Minibinder variants against a non-heme iron oxygenase ferredoxin subunit

Target, the non-heme iron oxygenase ferredoxin subunit: MPTRLKATTVDRLPPGRGMEVKHKGLNIALFNVEGEFYAVSGVCPHSKGPLAQGRLRGRVVTCPWHGAQFDVSNGRCLRRPATDDLSVYPVYVVENIIYIETQTNSQEEAQWHT

Starting binder: PNPFAGISPEEKAEVREDMREMAERFREQLRELRRIIRENPGSEEGREAERRYEKVRRVAYKSIELYIRDNPEDAAEFLALAADFN

This is the structural model for those sequences.
């Protein structure tokens, strides 16, 4: 069973904003795109730039280090210098709490789900 | 190595404009966070804003540093933007 991480509440992440979510070695960027929530890899695959602090315009985040761009809804790389897509994590909203479904750490999940 | 090597002039101009706009947004974020800190002394809201202020400030200055390193011809403009991060 995949792990659901309680990331934040809806009121703490307004539209057009992103935030960093760290969990057991994962760095995740969570974005609010006009009321839709998306979670992707939190570091740019080019030089580990902090994507949660990038400019979000529509579905496109621009990395603050070198201006690489990604579609946060599907992780697709849109502009170099990055060349790899981002990982995408499912997001669920239950009673104003935003949850992110992460890959389980191998220790807990290996016993029951792999 | 310059990550913009081999980039078309058009794509380079787009990147420059995006980085300028991002620096302006960092400035606005820092101003808003300073306002929240000033208006909420001794509260959890004020402490949370202070923590976010430090994170945004570090990212903002690093963003400028990296851009200028790779684009020294734009240094005066981007340093001027960074001067308003306070």
């Amino acid at each position: 069973m995949p792990t659901r991480l309680k990331a934040t509440t809806v009121d703490r992440l307004p539209p057009g904003r992103g935030m960093e979510v760290k969990h057991k070695g994962l760095n995740i960027a969570l974005f609010n795109v006009e009321g839709e929530f998306y979670a992707v890899s939190g570091v740019c695959p080019h030089s580990k730039g902090p994507l949660a602090q990038g400019r979000l315009r529509g579905r496109v985040v621009t990395c603050p280090w070198h201006g690489a761009q990604f579609d946060v809804s599907n992780g697709r790389c849109l502009r170099r210098p990055a060349t790899d897509d981002l990982s995408v994590y499912p997001v669920y909203v239950v009673e104003n709490i935003i949850y992110i479904e992460t890959q389980t750490n191998s220790q807990e999940e290996a016993q029951w789900h792999t | 190595p310059n990550p913009f090597a081999g980039i078309s002039p058009e794509e380079k101009a787009e990147v420059r404009e995006d980085m300028r706009e991002m620096a302006e947004r960092f400035r606005e974020q820092l101003r808003e966070l300073r306002r929240i800190i000033r208006e909420n002394p001794g509260s959890e809201e004020g402490r949370e804003a202070e923590r976010r202020y430090e994170k945004v400030r570090r990212v903002a200055y690093k963003s400028i540093e990296l851009y200028i390193r790779d684009n020294p011809e734009d240094a005066a403009e981007f340093l001027a933007l960074a001067a308003d991060f306070n």

All structures and outcomes here were predicted computationally, and none was measured in an experiment.

Candidate 1. E11->W + M22->W: predicted binding deteriorated sharply versus the starting design. In the binder's first helix, E11 had formed a salt bridge with target R80, and M22 had rested against target T62, C63 and P64. The variant could not be placed reliably on the target. Lost charge pairing or excess bulk may have been responsible, but the substitutions were not tested separately. Neither was kept.

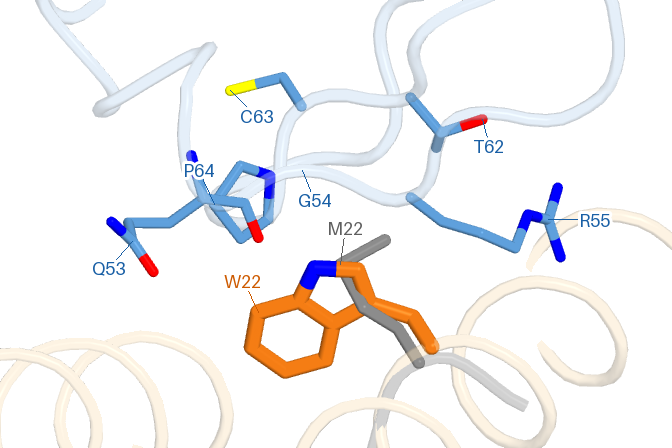
M22->W overlaid on the starting pose near target Q53, G54, R55 and T62 to P64, with the old side chain gray, the new one orange and target residues blue. In every panel, a dashed line is a polar contact in that particular model; the text counts only contacts that most of the models share.

Candidate 2. For V59->N, binding was expected to be far weaker than the starting design's. Binder V59, in the second helix, had nestled against target P50, Q53 and P64. Asparagine hydrogen-bonded to Q53 but left both prolines, and the binder's I7 and E11 lost hold of target R80. A polar amide probably suited this proline-lined patch poorly, and valine stayed.

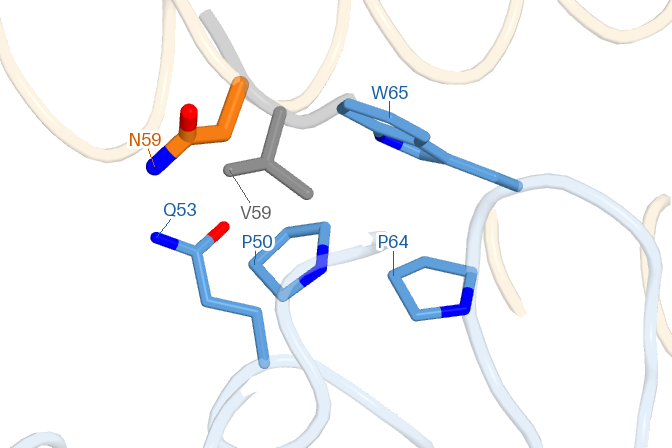
V59->N beside target P50, Q53, P64 and W65.

Candidate 3. Predicted binding after I7->F: improved. Both side chains lay against target R80 from the binder's N-terminal loop, but a flat ring plausibly covered the arginine better. Binder E14 also gained a salt bridge to target R79 and binder M19 reached target H66, while binder V15 left R79. This became the best design so far.

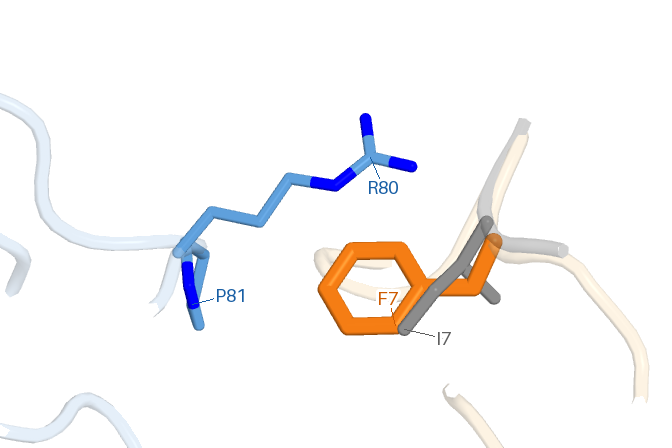
I7->F beside target R80 and P81.

Candidate 4. For modelled binding, M19->N was very harmful. Binder M19, in the first helix, had touched target P64 and H66, whereas the shorter, polar asparagine found no lasting partner. Binder D18 and M22 also lost packing against target R55 and C63, respectively, suggesting that methionine helped seat this stretch of helix. M19 was retained.

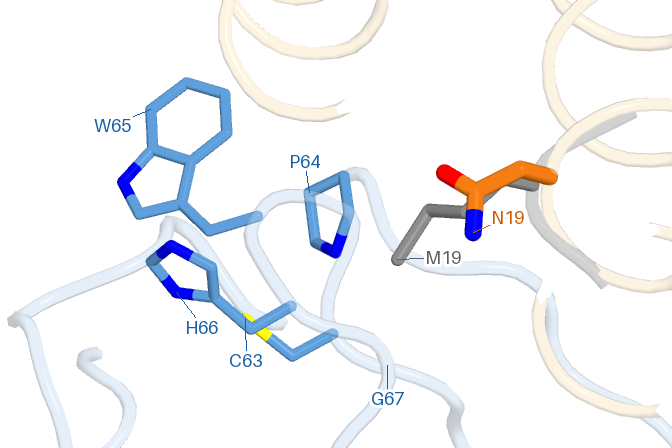
M19->N near the target stretch from C63 to G67.

Candidate 5. E11->R: computed binding deteriorated versus the best design so far. The binder's salt bridge to target R80 gave way to simple contact with target R79, and the bridge from binder E14 to R79 disappeared. A positive charge beside these arginines was probably unfavorable, and glutamate stayed.

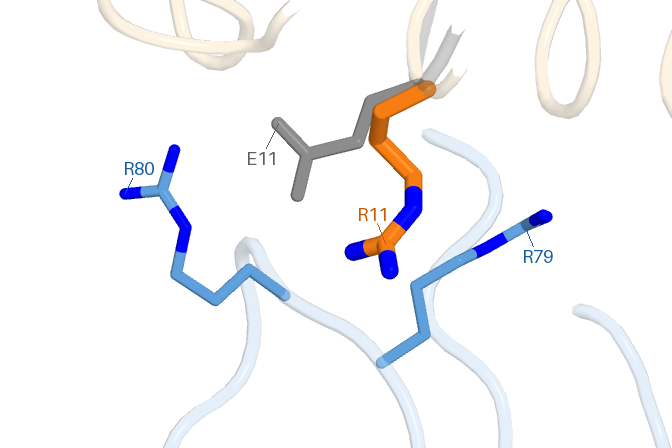
E11->R beside target R79 and R80.

Candidate 6. For F4->Y, binding was expected to be stronger than that of the best design so far. The binder's loop ring still leaned on target H66, and the added hydroxyl hydrogen-bonded to that residue's backbone. This apparently outweighed the loss of binder G6's backbone bond to target R80 and of binder M19's contacts with target P64 and H66. Y4 was carried forward alongside F7.

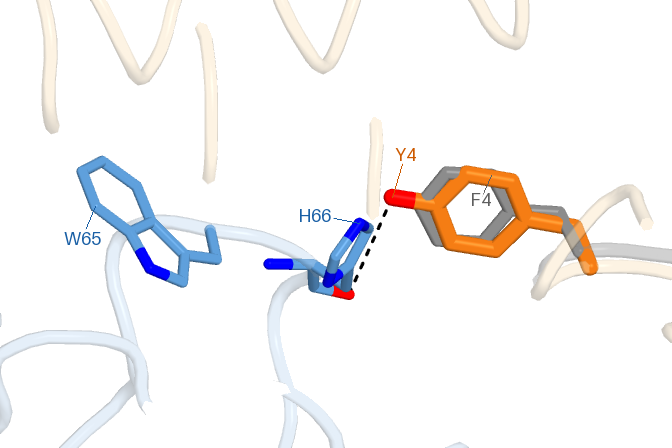
F4->Y beside target W65 and H66.

Candidate 7. Predicted binding after K55->R: essentially unchanged. Binder K55, in the second helix, had paired with target E20, while arginine made no persistent contact. That salt bridge therefore seemed to contribute little. Lysine remained.

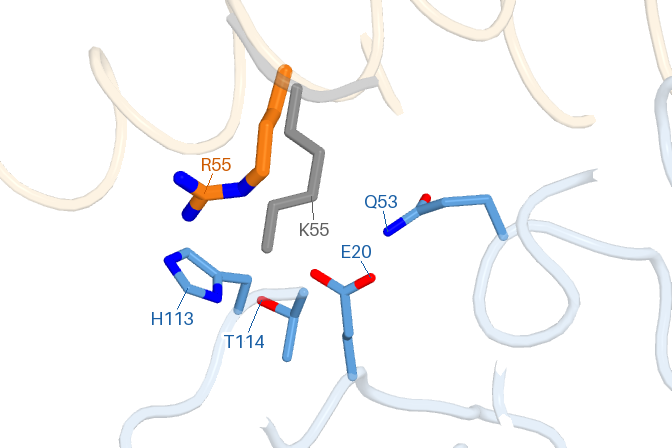
Binder K55->R with target E20, Q53, H113 and T114.

Candidate 8. For modelled binding, F7->W was inconsequential. The larger ring on the binder's loop stayed against target R80 and extended to P81. Phenylalanine may already have supplied most of the useful coverage, and it was retained.

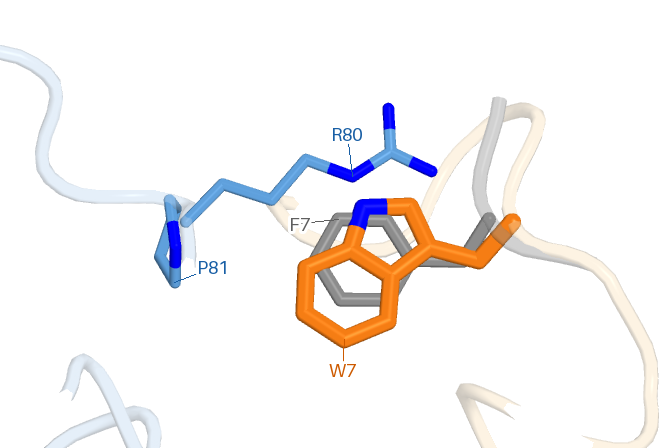
F7->W beside target R80 and P81.

Candidate 9. V59->I: computed binding held steady versus the best design so far. Isoleucine preserved contact with target P50, Q53 and P64 and added W65, while binder M19 regained target P64. Read alongside the asparagine variant, this suggested that nonpolar character mattered more than a small change in size. V59 stayed.

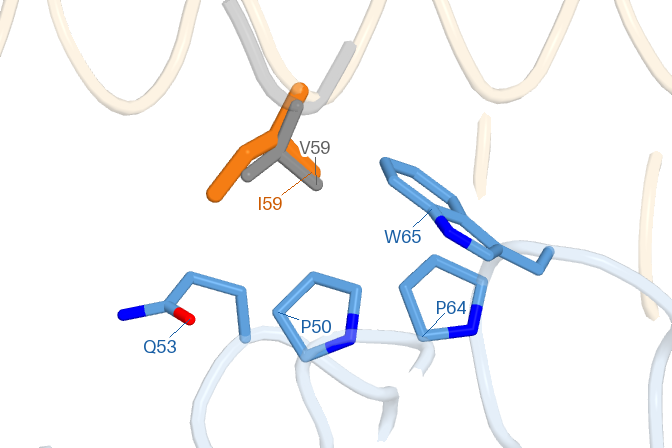
V59->I among target P50, Q53, P64 and W65.

Candidate 10. For K55->E, binding was expected to be on par with the best design so far. The reversal replaced the salt bridge to target E20 with neighboring negative charges, and added a hydrogen bond to target Q53. That bond may have offset some repulsion, but the similar results for lysine, arginine and glutamate pointed to a tolerant position. The substitution was not adopted.

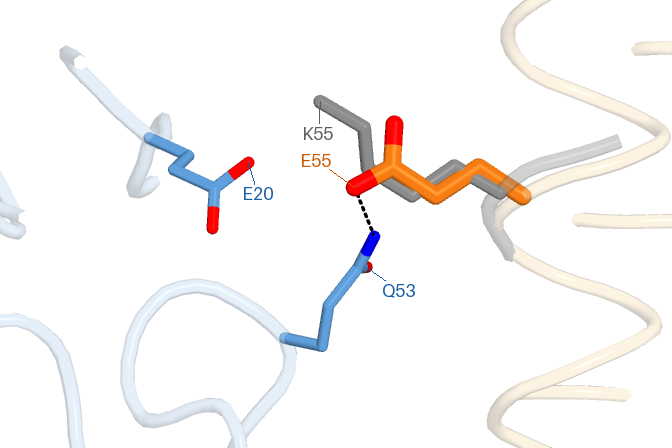
Binder K55->E near target E20 and Q53.

Candidate 11. Predicted binding after F7->Y: about the same. Tyrosine kept the ring against target R80 and hydrogen-bonded to its backbone. The contacts did not explain why a hydroxyl helped at binder position 4 but not here. F7 remained.

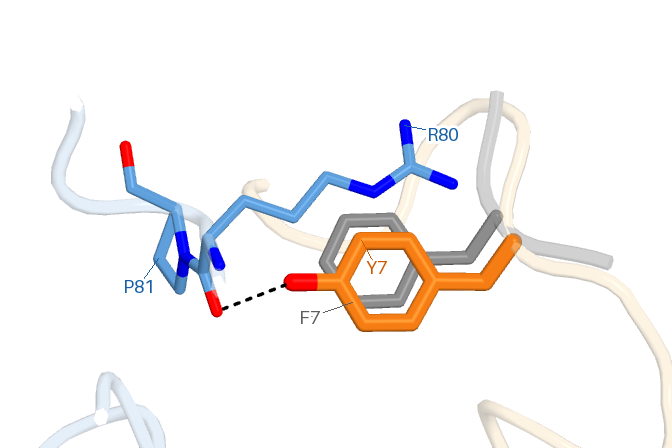
F7->Y beside target R80 and P81.

Candidate 12. For modelled binding, D18->E was harmful. Binder D18, in the first helix, had formed salt bridges with target R55 and R79. Glutamate lost them despite carrying the same charge, and hydrogen-bonded to target T62 instead. Its extra methylene probably put the carboxylate out of register with the arginines. Aspartate was kept.

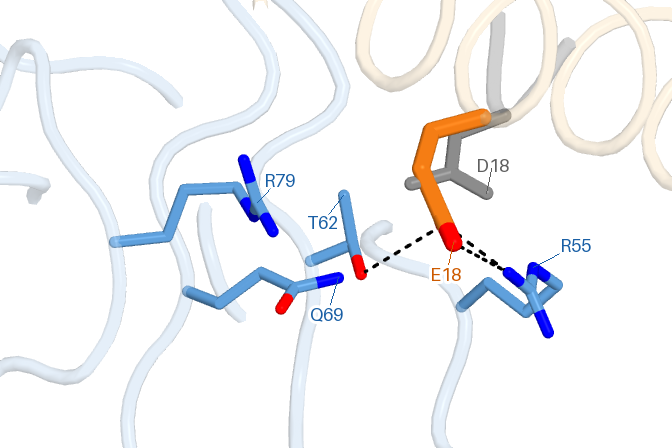
D18->E among target R55, T62, Q69 and R79.

Candidate 13. D18->W: predicted binding deteriorated greatly versus the best design so far. No dependable bound arrangement emerged, so new contacts could not be assigned. Tryptophan removed the charge that had paired with target R55 and R79, and was probably too bulky for a site where even glutamate fared worse. It was discarded.

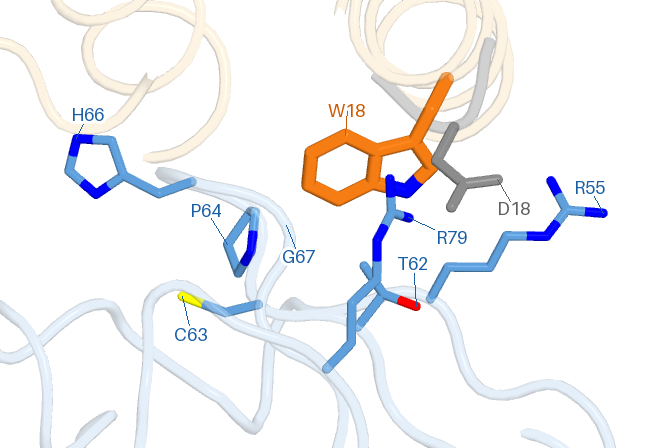
D18->W with nearby target residues including R55, T62, P64, H66 and R79.

Candidate 14. For F7->L + R69->K, binding was expected to be weaker than that of the best design so far. Leucine only grazed target R80, where the ring had lain against it. In the binder's second helix, lysine lost R69's marginal contact with target H66. Removal of the ring was the likelier cause, given the other position 7 variants, but it was not isolated. Neither substitution was kept.

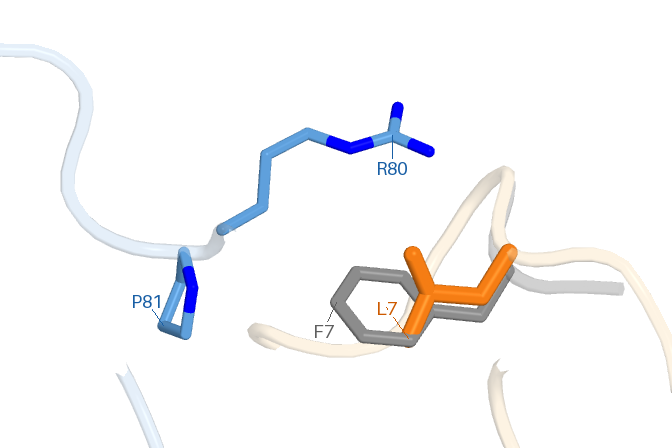
F7->L beside target R80 and P81.

Candidate 15. Predicted binding after P3->A + Q29->Y: roughly unchanged. In the binder's loop, alanine kept contact with target H66 but gave up P81, which binder F7 picked up. In the first helix, Y29 reached target R17, where glutamine had made no stable contact. The effects may have been small or may have cancelled, and the pair was not adopted.

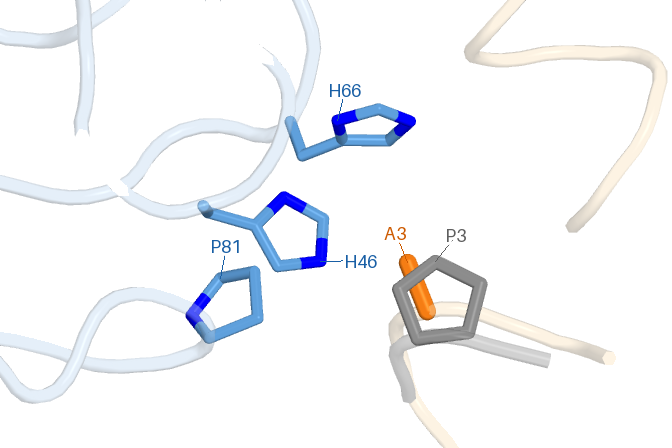
P3->A near target H46, H66 and P81.

Candidate 16. For modelled binding, E48->L made little difference. Binder E48, in the second helix, had only brushed target R12, and leucine had no consistent partner. The position seemed peripheral to the interface, and E48 stayed.

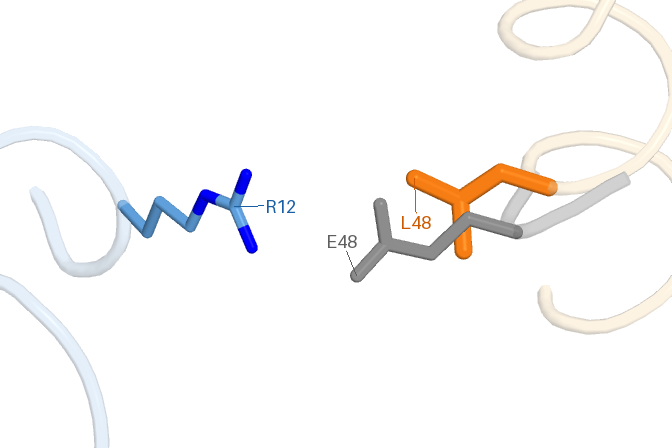
E48->L with target R12.

Candidate 17. R25->M + F26->Y: computed binding improved over the best design so far. In the binder's first helix, methionine maintained contact with target R55, plausibly without the repulsion between arginines. Y26 traded the ring's contact with target P64 for a hydrogen bond to the backbone of target Q53. Binder G6 and M19 regained target R80 and P64, respectively, although binder D18 lost its bridge to target R55. Both substitutions were kept, and neither could be credited alone.

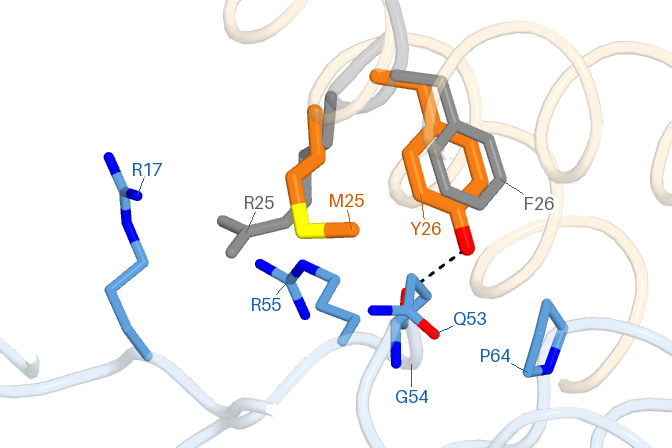
R25->M + F26->Y near target R17, Q53, G54, R55 and P64.

Candidate 17 was the best overall, combining F4->Y + I7->F + R25->M + F26->Y. Its interface was modelled with confidence, and its predicted binding was far better than the starting design's.

Final binder: PNPYAGFSPEEKAEVREDMREMAEMYREQLRELRRIIRENPGSEEGREAERRYEKVRRVAYKSIELYIRDNPEDAAEFLALAADFN

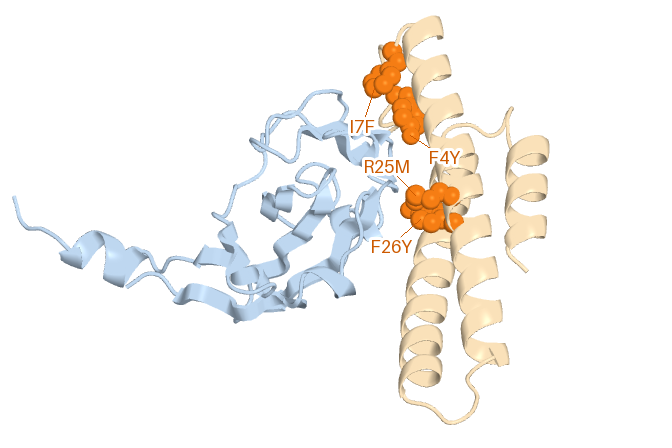
The whole final complex, with the target pale blue, the binder pale orange and side chains that differ from the start as orange spheres.

Overall, the predictions favored a binder that met the target's arginines with acidic side chains and covered the region around target P64 with nonpolar ones. Binder position 11 favored glutamate opposite target R80, and position 18 favored the short aspartate near target R79. The nonpolar surface came from binder M19, M22 and valine or isoleucine at 59. Beside it, binder S63 hydrogen-bonded to the backbone of target P64 and binder K62 and L66 lay against target W65, though these were never varied.

In the binder's loop, the predictions favored an aromatic ring at 7 against target R80 and tyrosine at 4 to reach the backbone of target H66. Binder M25 and Y26 were favored as a pair, while positions 48 and 55, and 3 and 29 together, tolerated the changes tried. The predictions argued against a positive charge at 11, a longer or bulkier side chain at 18, asparagine at 19 or 59, tryptophans at 11 and 22 together, and leucine at 7 combined with lysine at 69.